# Nanobody edits at a strand-and-helix site on a DUF1902 protein

This site asks a binder to cover hydrophobic side chains while also satisfying the polar groups among them. Leucine, isoleucine and alanine lie near glutamines, arginines and exposed backbone, and burying a polar group without a partner costs energy. The target is a DUF1902 domain-containing protein from Yersiniaceae, and the binder is a nanobody. All structures and binding outcomes here are computed by structure prediction, not measured.

Target sequence: MKNLRCMIYPQNGVIVAICLDLSLAAQSDSMQKARDALEEQIADYLQEAGAEPEHTEAMLRRRAPFSLWVKYYRIALLMKLNLPKGLSSVFTEPCPAL

Starting nanobody: QVQLVESVGGLVQPGDSLRLSCAASGPTFSSYNMAWFRQVPGKEREFVSHILSNGVAFYADSVEGRFTISRDSAKRTVYLQMNTLAPEDTAAYYCAAEGESAYRFDDPDSYASWGQGTLVTVSS

Folding the sequences together gives this model.
């Protein structure tokens, strides 16, 4: 079972939530709504993708842009060191169907 | 549902800049996420850039720092500013609008509407 790496952060007056392993992005005007929207996108994607597991495995080998991974690990480091990060955080989502 | 028309591309020299535009028709432009892809004959369409409806942008590694995607809701238009062009940027460029049920921003299958493509050639 693979854990999907995700991050959430404010940008351009909204909250952006991204699943880096699946290249999914959601936005909303609050942290909870943005995370809920991303989790719904993940569930919908995995439900549709689960019918084509060979295609899904190929897509998981694609990497999200490097600059997004830099952002992810920067936020993760600030959290690990208990340093200021504003509203930003990283989290994981389980991926049982993959 | 959304119809997309790209501007004319061009033939340019290495190091030049070129700006592509993509005019969208349809009632909900401001709610769509938009993207640019490119394709070299014989290869799959390659992700170039994605812009969320709020203006947040993502870029493929190969173009980050050189290309800028933007949108103008009043003109219903998405732009791709391409700076420091190199021969490897030669391709047909396609504008795309995201579909309702799939949101993987770097996957062509996530996009329901496509332009007809416009050729950009960077001489070698």
């Amino acid at each position: 079972m693979k854990n999907l790496r995700c991050m959430i952060y404010p940008q351009n007056g909204v909250i952006v939530a991204i699943c880096l392993d699946l290249s999914l992005a959601a936005q909303s005007d609050s942290m909870q709504k943005a995370r809920d929207a991303l989790e719904e996108q993940i569930a919908d994607y995995l439900q549709e993708a689960g019918a084509e597991p060979e295609h899904t495995e190929a897509m998981l080998r694609r990497r999200a842009p490097f600059s997004l991974w830099v952002k992810y690990y920067r936020i993760a480091l600030l959290m690990k060191l208990n340093l200021p990060k504003g509203l930003s955080s990283v989290f994981t989502e389980p991926c049982p169907a993959l | 549902q959304v119809q997309l028309v790209e501007s004319v591309g061009g033939l340019v020299q290495p190091g030049d800049s070129l700006r592509l535009s993509c005019a969208a028709s349809g009632p909900t432009f401001s709610s769509y996420n938009m993207a640019w892809f490119r394709q070299v004959p014989g290869k799959e369409r390659e992700f170039v850039s994605h812009i969320l409806s709020n203006g947040v942008a993502f870029y493929a590694d190969s173009v980050e720092g050189r290309f800028t995607i933007s949108r103008d809701s009043a003109k219903r238009t998405v732009y791709l500013q391409m700076n420091t062009l190199a021969p490897e940027d030669t391709a047909a460029y396609y504008c795309a609008a995201e579909g309702e049920s799939a949101y993987r921003f770097d996957d062509p299958d996530s996009y329901a509407s496509w332009g007809q493509g416009t050729l950009v050639t960077v001489s070698s």

Numbering runs sequentially along each chain, not by an antibody scheme. The binder's CDR2 loop faces the target's strands, its CDR3 loop lies against target Ser23 and nearby helices, and its framework reaches target Phe66 and Ser67. Each step edits the best design so far, called the parent.

## The CDR1 and CDR2 loops

Step 1 puts threonine in place of binder Ser53, which hydrogen-bonds to target Gln27. This yields a binder predicted to grip the target about as firmly as the parent, so the parent stays. Threonine keeps the hydroxyl and the bond, and its extra methyl appears to be tolerated. Elsewhere, binder Asp61 gains a bond to the backbone of target Ser67, and binder Phe105 reaches target Leu68, without evident benefit.

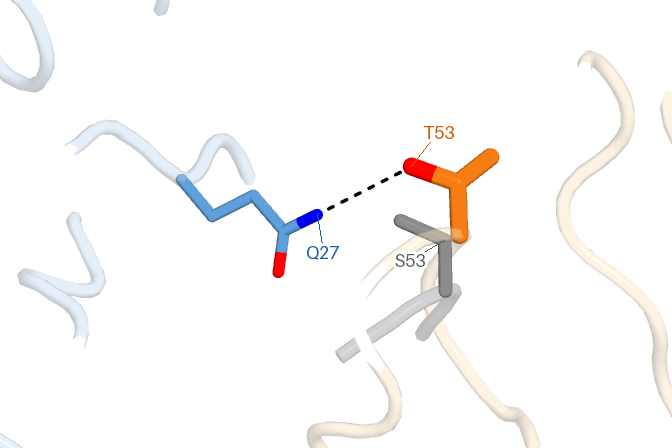
Threonine (new side chain, orange) replaces binder Ser53 (old side chain, gray) beside Gln27 (target, blue). Each close-up shows one of several predicted models, with close polar atoms joined by dashes; some don't hold up in repeat predictions, and the text doesn't count them.

Step 2 places threonine at binder Ser31, a CDR1 residue with no lasting target contact. The predicted outcome is no real change in binding, and the edit is not kept. Threonine finds no steady partner either, which probably explains the indifference.

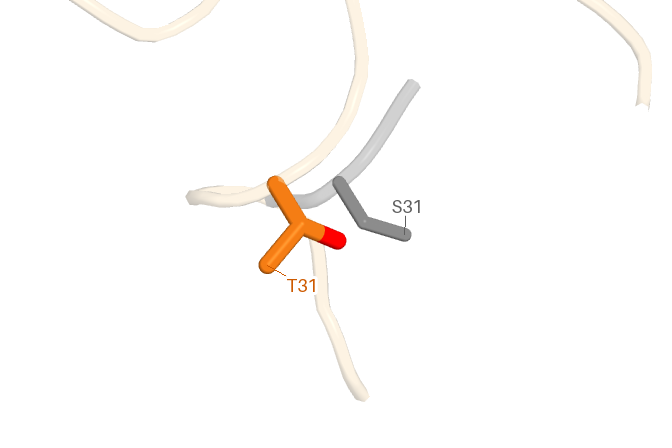
Threonine replaces binder Ser31, with no target residue close enough to draw.

## The strand face around target Ala25

Step 3 puts isoleucine in place of Phe105 in the binder's CDR3. The phenylalanine shares a backbone-to-backbone hydrogen bond with target Ser23 and lies against Ser23, Leu24, Ala25 and Pro65. If isoleucine is introduced, binding is expected to weaken sharply. The variant has no reliable pose, so its contacts are unknown. Isoleucine is hydrophobic but shorter and branched near the backbone, and may not cover what a flat ring does.

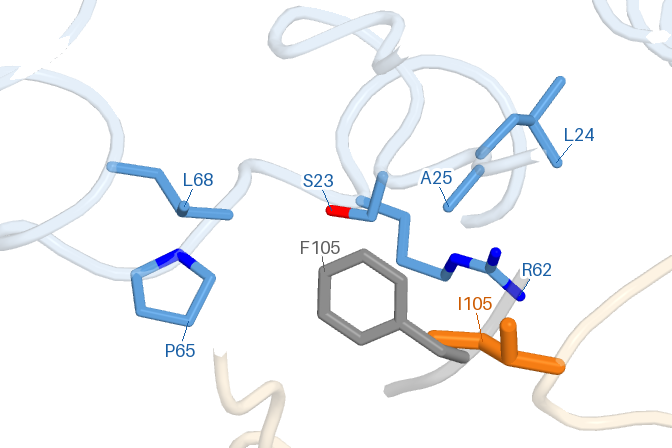
Isoleucine replaces binder Phe105 near target Ser23, Leu24, Ala25 and Pro65.

Step 4 installs tryptophan in place of Phe58, a binder CDR2 residue resting on target Ile18, Ala25 and Leu68. In silico, this should lower affinity greatly. No convincing complex emerges, and the double ring may be too large for this patch.

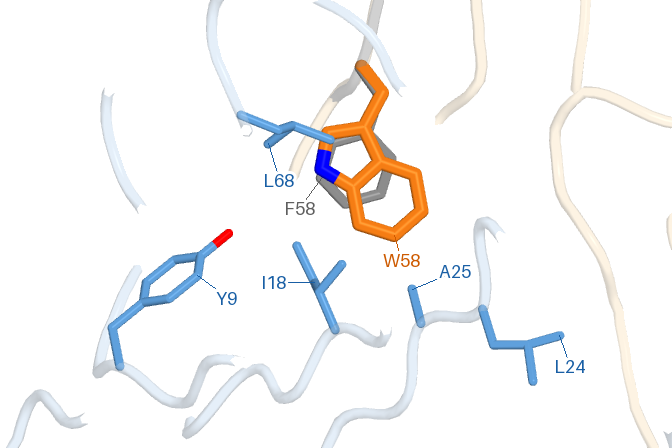
Tryptophan replaces binder Phe58, overlaid on the parent's pose near target Ile18, Ala25 and Leu68.

Step 5 puts lysine in place of binder Phe105, the ring between the target's Ser23 strand and Pro65. The predicted consequence is greatly weakened binding. The pose is uncertain, but a flexible, charged side chain is plausibly a poor match for this largely nonpolar surface.

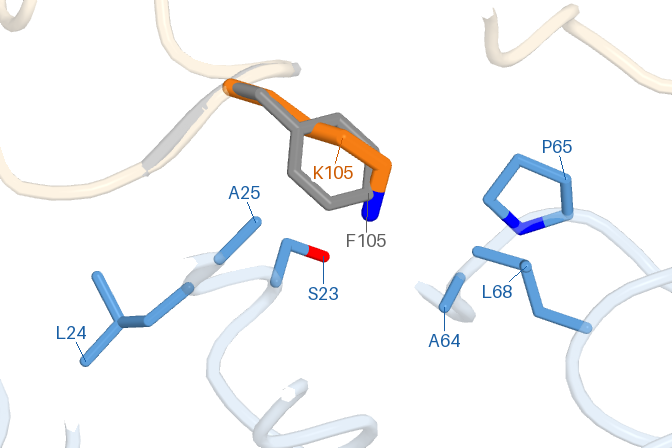
Lysine replaces binder Phe105, overlaid on the parent's pose near target Leu24, Ala25 and Pro65.

Step 6 combines alanine in place of binder Ser53, the partner of target Gln27, with serine in place of binder Phe105, which covers target Ala25 and Pro65. The pair yields a binder predicted to grip less firmly than the parent. It cannot be placed reliably on the target. One edit removes a hydroxyl and the other a ring, and either could contribute.

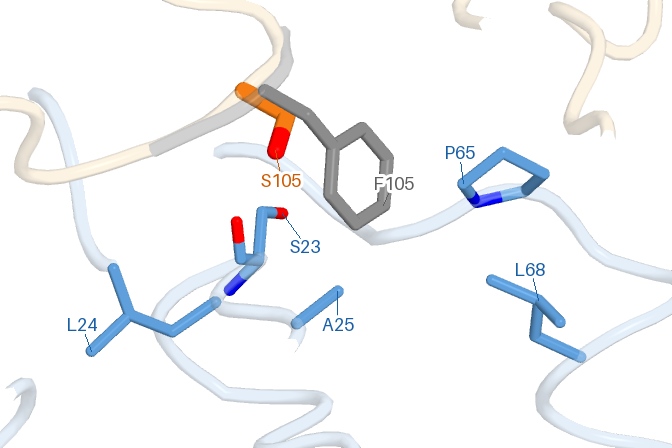
Serine replaces binder Phe105, overlaid on the parent's pose near target Ser23, Ala25 and Pro65.

Step 7 puts serine in place of binder Val56, which touches target Gln11 and Asn12, and glutamine in place of binder Phe105, which lies along target Ser23 to Ala25. The computed outcome is a large loss of binding, with no dependable pose. Both edits trade nonpolar surface for polar groups, and their effects cannot be separated.

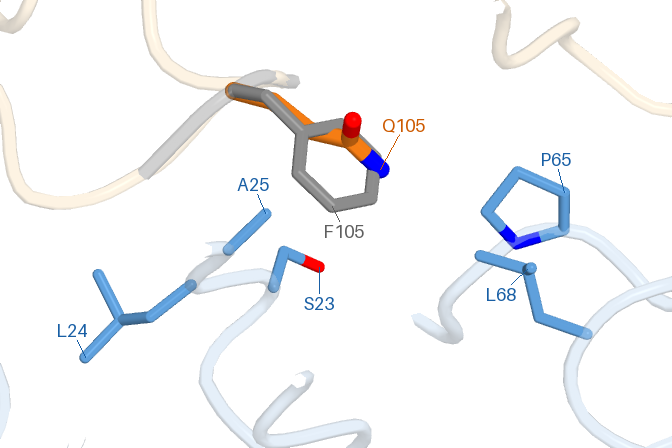
Glutamine replaces binder Phe105, overlaid on the parent's pose near target Leu24, Ala25 and Pro65.

## The residues flanking the binder's phenylalanines

Step 8 puts phenylalanine in place of Tyr103, a binder CDR3 residue that only grazes target Ser23 and Leu24. With this edit, binding is expected to stay about the same, and the parent is retained. The new ring brushes those residues and also target Ala25 and Gln41, suggesting that the tyrosine hydroxyl contributes little.

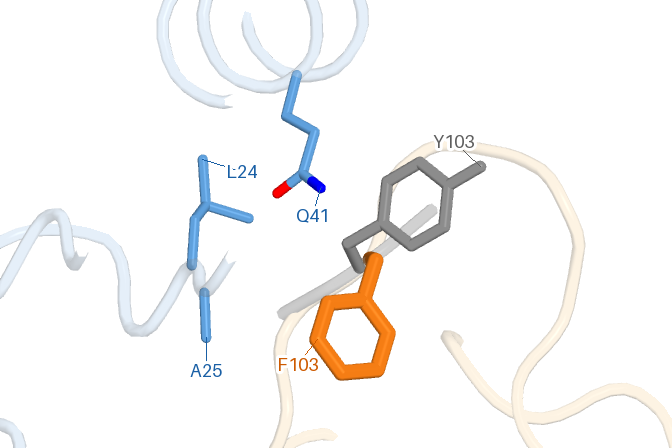
Phenylalanine replaces binder Tyr103 near target Leu24, Ala25 and Gln41.

Step 9 pairs alanine in place of binder Gly55, which skims target Asn12, with tyrosine in place of binder Phe105, the ring against target Ala25 and Pro65. In silico, the pair should lower affinity greatly. The binder's position is left unresolved. Alanine may strain a turn that suits glycine, or the added hydroxyl may be buried without a partner.

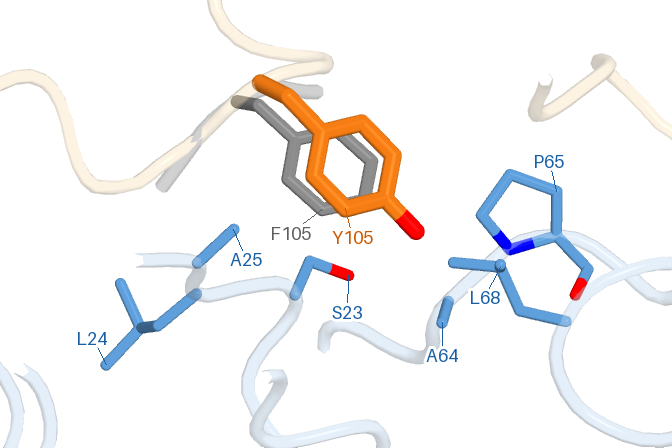
Tyrosine replaces binder Phe105 near target Ser23, Ala25, Pro65 and Leu68.

Step 10 puts tryptophan in place of binder Asn54, which touches target Val14 and hydrogen-bonds to Gln27. It also puts valine in place of binder Phe58, which covers target Ile18, Ala25 and Leu68. The modelled consequence is much weaker binding, without a trustworthy pose. Crowding at binder position 54 and lost coverage at 58 are both plausible causes.

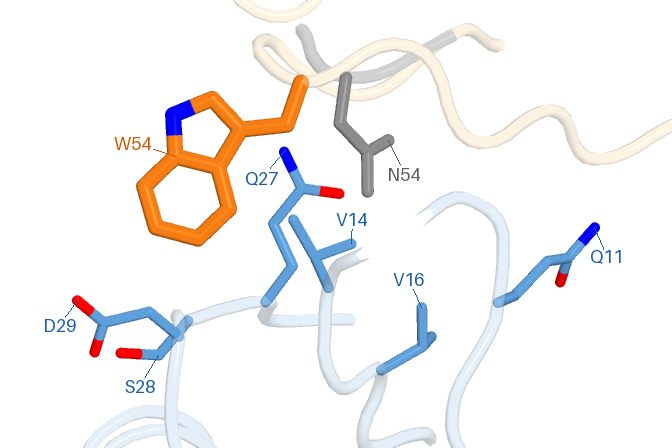
Tryptophan replaces binder Asn54 near target Gln11, Val14, Val16 and Gln27.

Step 11 introduces leucine in place of binder Asn54, next to target Val14 and Gln27, and asparagine in place of binder Phe105, next to target Ala25 and Pro65. These yield a binder predicted to grip far less firmly, with no settled pose. Leucine cannot form the amide's hydrogen bonds and asparagine offers little nonpolar surface, but neither edit is tested alone.

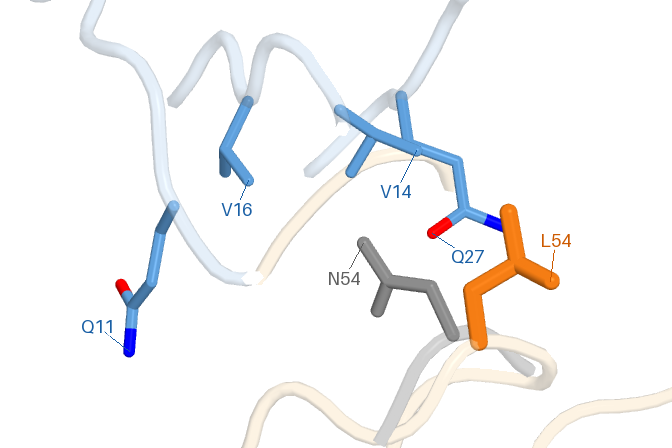
Leucine replaces binder Asn54, overlaid on the parent's pose near target Val14, Val16 and Gln27.

## Polar partners along the interface

Step 12 puts leucine in place of Asp106 in the binder's CDR3. The aspartate hydrogen-bonds to target Ser23 and, through its backbone, to target Arg62. The predicted outcome is a large loss of binding. No reliable complex is obtained, and the position probably needs a side chain that can hydrogen-bond.

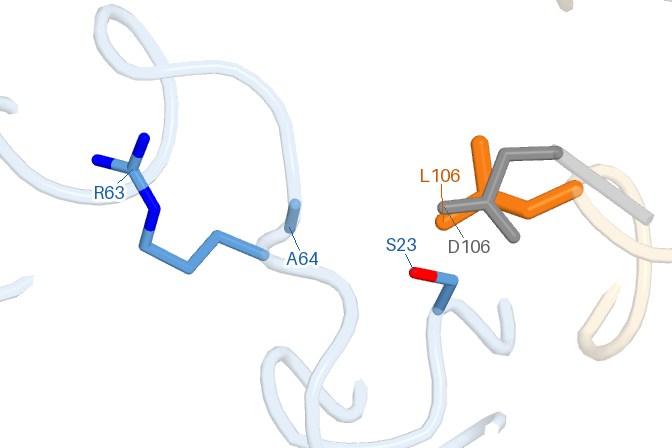
Leucine replaces binder Asp106, overlaid on the parent's pose near target Ser23, Arg63 and Ala64.

Step 13 installs tyrosine in place of binder Ser53, whose hydroxyl bonds to target Gln27. If tyrosine is introduced, binding is expected to weaken. Its contacts cannot be established. Serine and threonine hold a hydroxyl close to the backbone, whereas tyrosine probably carries it too far out and adds unwanted bulk.

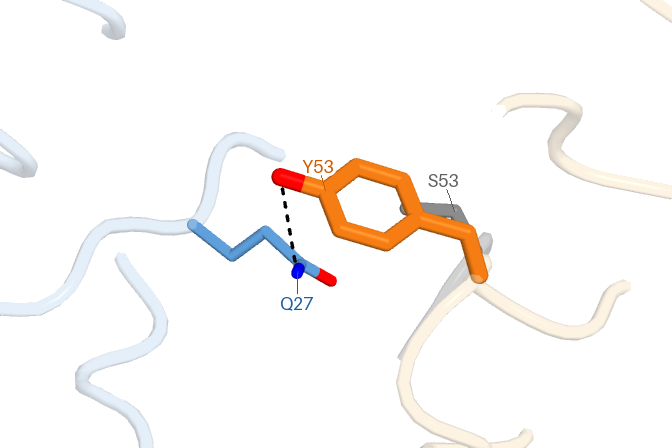
Tyrosine replaces binder Ser53 beside target Gln27.

Step 14 combines threonine in place of binder Ser53, again opposite target Gln27, with histidine in place of binder Ala102, a CDR3 residue with no steady contact. In silico, the pair should raise affinity greatly, and this design becomes the parent. Binder Thr53 keeps the bond to target Gln27, while His102 now rests against target Gln41. Because threonine alone made little difference in step 1, histidine is the likely source of the gain, perhaps with threonine's help. Its polar ring reaches a helix that alanine seems too short to engage.

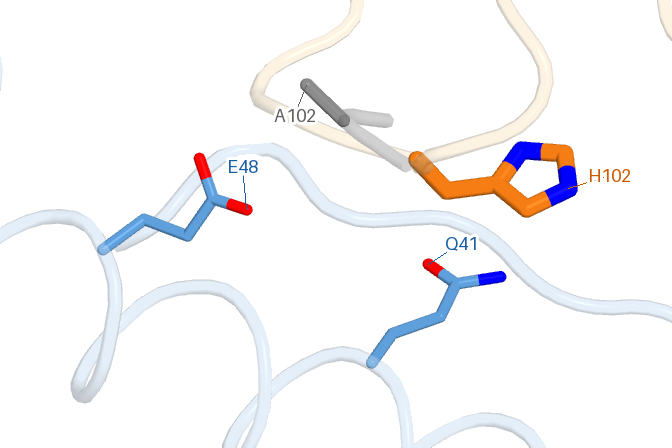
Histidine replaces binder Ala102 near target Gln41 and Glu48.

Step 15 puts asparagine in place of binder Asp106. In this parent, the aspartate lies against target Arg62 and bonds to it through the binder backbone. The predicted consequence is strengthened binding, and the edit is carried forward. Asn106 keeps that bond and adds others to target Ser23 and the backbone of target Arg63. An amide can donate as well as accept hydrogen bonds, which may suit these partners better than a carboxylate or leucine does. Nearby, binder His102 bonds to target Glu48, Tyr103 settles against target Gln41, and Arg104 exchanges its contacts with target Ser23 for one with Leu24.

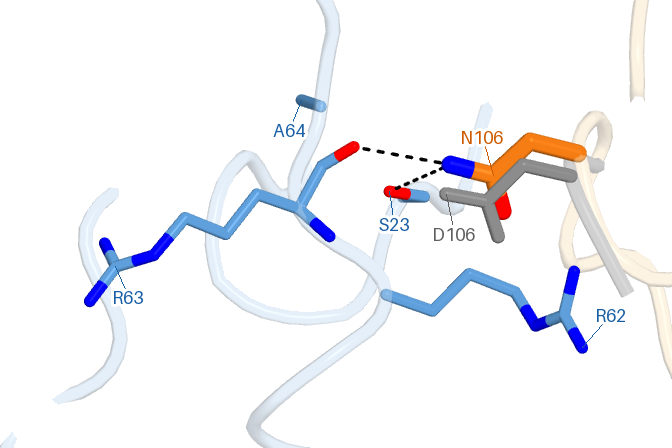
Asparagine replaces binder Asp106 near target Ser23, Arg62, Arg63 and Ala64.

Step 16 puts glycine in place of binder Tyr103, which now leans on target Gln41. This yields a binder predicted to grip more firmly, and it becomes the parent. Gly103 only skims target Ser23 and Leu24. Binder His102 returns to target Gln41 while losing its bond to Glu48, and binder Arg104 gains a bond to the backbone of target Ala58 while leaving Leu24. Binder Asn54 also loses its bond to target Gln27. These exchanges do not clearly explain the gain, though glycine may give the loop room to settle.

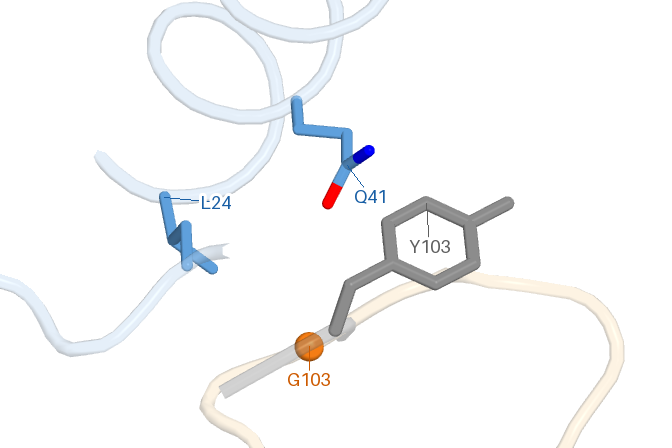
Glycine replaces binder Tyr103 near target Leu24 and Gln41.

## The nonpolar patch and the backbone around target Met59

Step 17 places lysine at binder Phe58, still seated on target Ile18, Ala25 and Leu68. The computed outcome is a large loss of binding. The pose is unresolved, but lysine probably covers this hydrophobic patch poorly and offers a charge that it cannot satisfy.

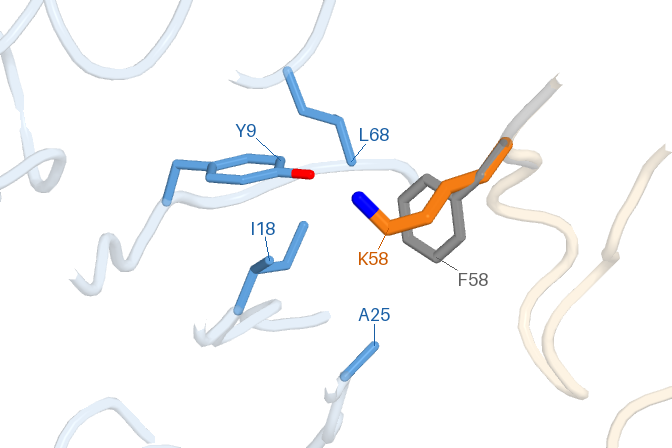
Lysine replaces binder Phe58, overlaid on the parent's pose near target Tyr9, Ile18, Ala25 and Leu68.

Step 18 puts isoleucine in place of binder Phe58, on that same patch, and asparagine in place of binder Arg104. The arginine bonds to the backbones of target Leu22, Ala58, Met59 and Arg62, and lies against Leu22, Ser23, Tyr45 and Met59. If both edits are introduced, binding is expected to weaken sharply. Binder Ile58 touches target Pro65 and Leu68 but leaves Ile18 and Ala25. Binder Asn104 still bonds to target Leu22 and Arg62 and touches Ser23 and Tyr45, but misses Ala58 and Met59. Both replacements appear too short, and the loss cannot be assigned to one. New contacts from binder Asn54 to target Gln27 and binder Asp61 to target Pro65 do not compensate.

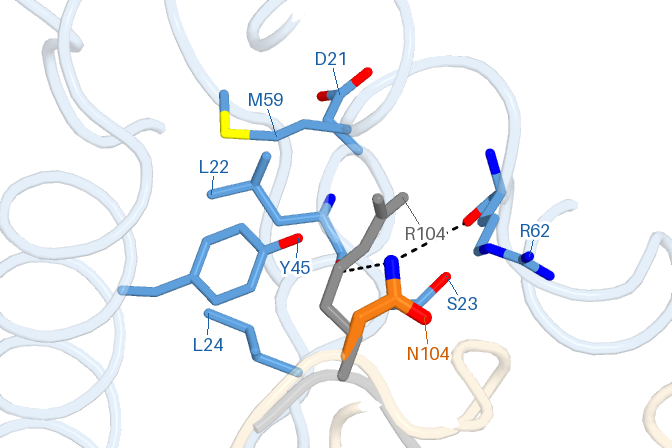
Asparagine replaces binder Arg104 near target Leu22, Ser23, Tyr45, Met59 and Arg62.

Step 19 puts methionine in place of binder Phe105, which still lies against target Ser23, Leu24, Ala25 and Pro65. In silico, this should lower affinity greatly. Met105 retains the backbone bond to target Ser23 but none of the ring's packing, and binder Asn54 loses a backbone bond to target Asn12. The ring's shape therefore seems to matter beyond hydrophobicity alone.

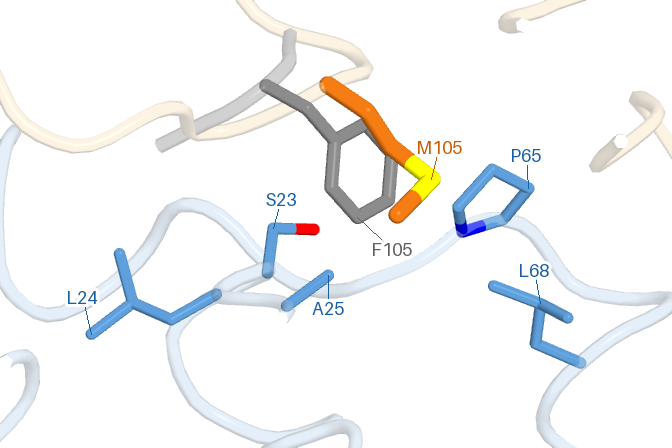
Methionine replaces binder Phe105 near target Ser23, Leu24, Ala25 and Pro65.

## What the target wants from a binder

The best design is that of step 16, carrying Thr53, His102, Gly103 and Asn106. It is predicted to bind far better than the starting nanobody, with a confidently modelled interface.

Final nanobody: QVQLVESVGGLVQPGDSLRLSCAASGPTFSSYNMAWFRQVPGKEREFVSHILTNGVAFYADSVEGRFTISRDSAKRTVYLQMNTLAPEDTAAYYCAAEGESHGRFNDPDSYASWGQGTLVTVSS

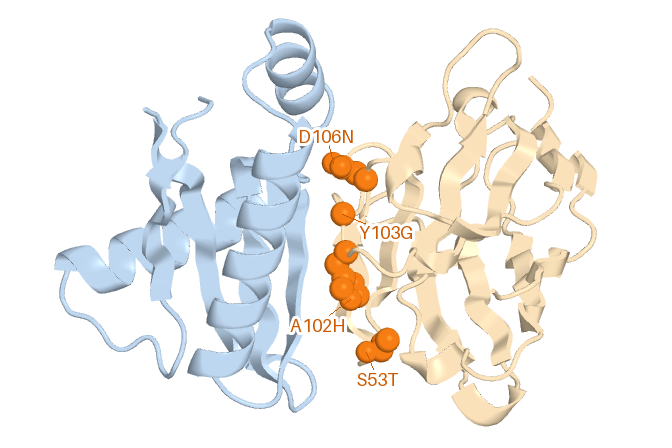
The final complex shows the target in pale blue, the binder in pale orange and the side chains that differ from the start as orange spheres.

The predictions favor phenylalanine at binder positions 58 and 105, covering the target surface from Ile18 and Ala25 to Pro65 and Leu68. Every variant that replaces either ring fares worse, although several carry a second edit.

Around these rings, the predictions favor polar side chains of suitable reach: serine or threonine at binder position 53 for target Gln27, histidine at 102 for target Gln41, and asparagine at 106 for target Ser23 and the Arg63 backbone. Glycine is preferred to tyrosine at binder position 103. Binder Arg104 bonds extensively to target backbone and appears worth keeping, although no step isolates it. Binder Glu44 and Asp107 form modelled salt bridges with target Arg62, and binder Asp61 and Glu64 bond to target Phe66 and Ser67, but these roles are untested.

The predictions argue against charged, aliphatic or larger replacements for the two rings, a bulky side chain at binder position 53, and a nonpolar one at 106.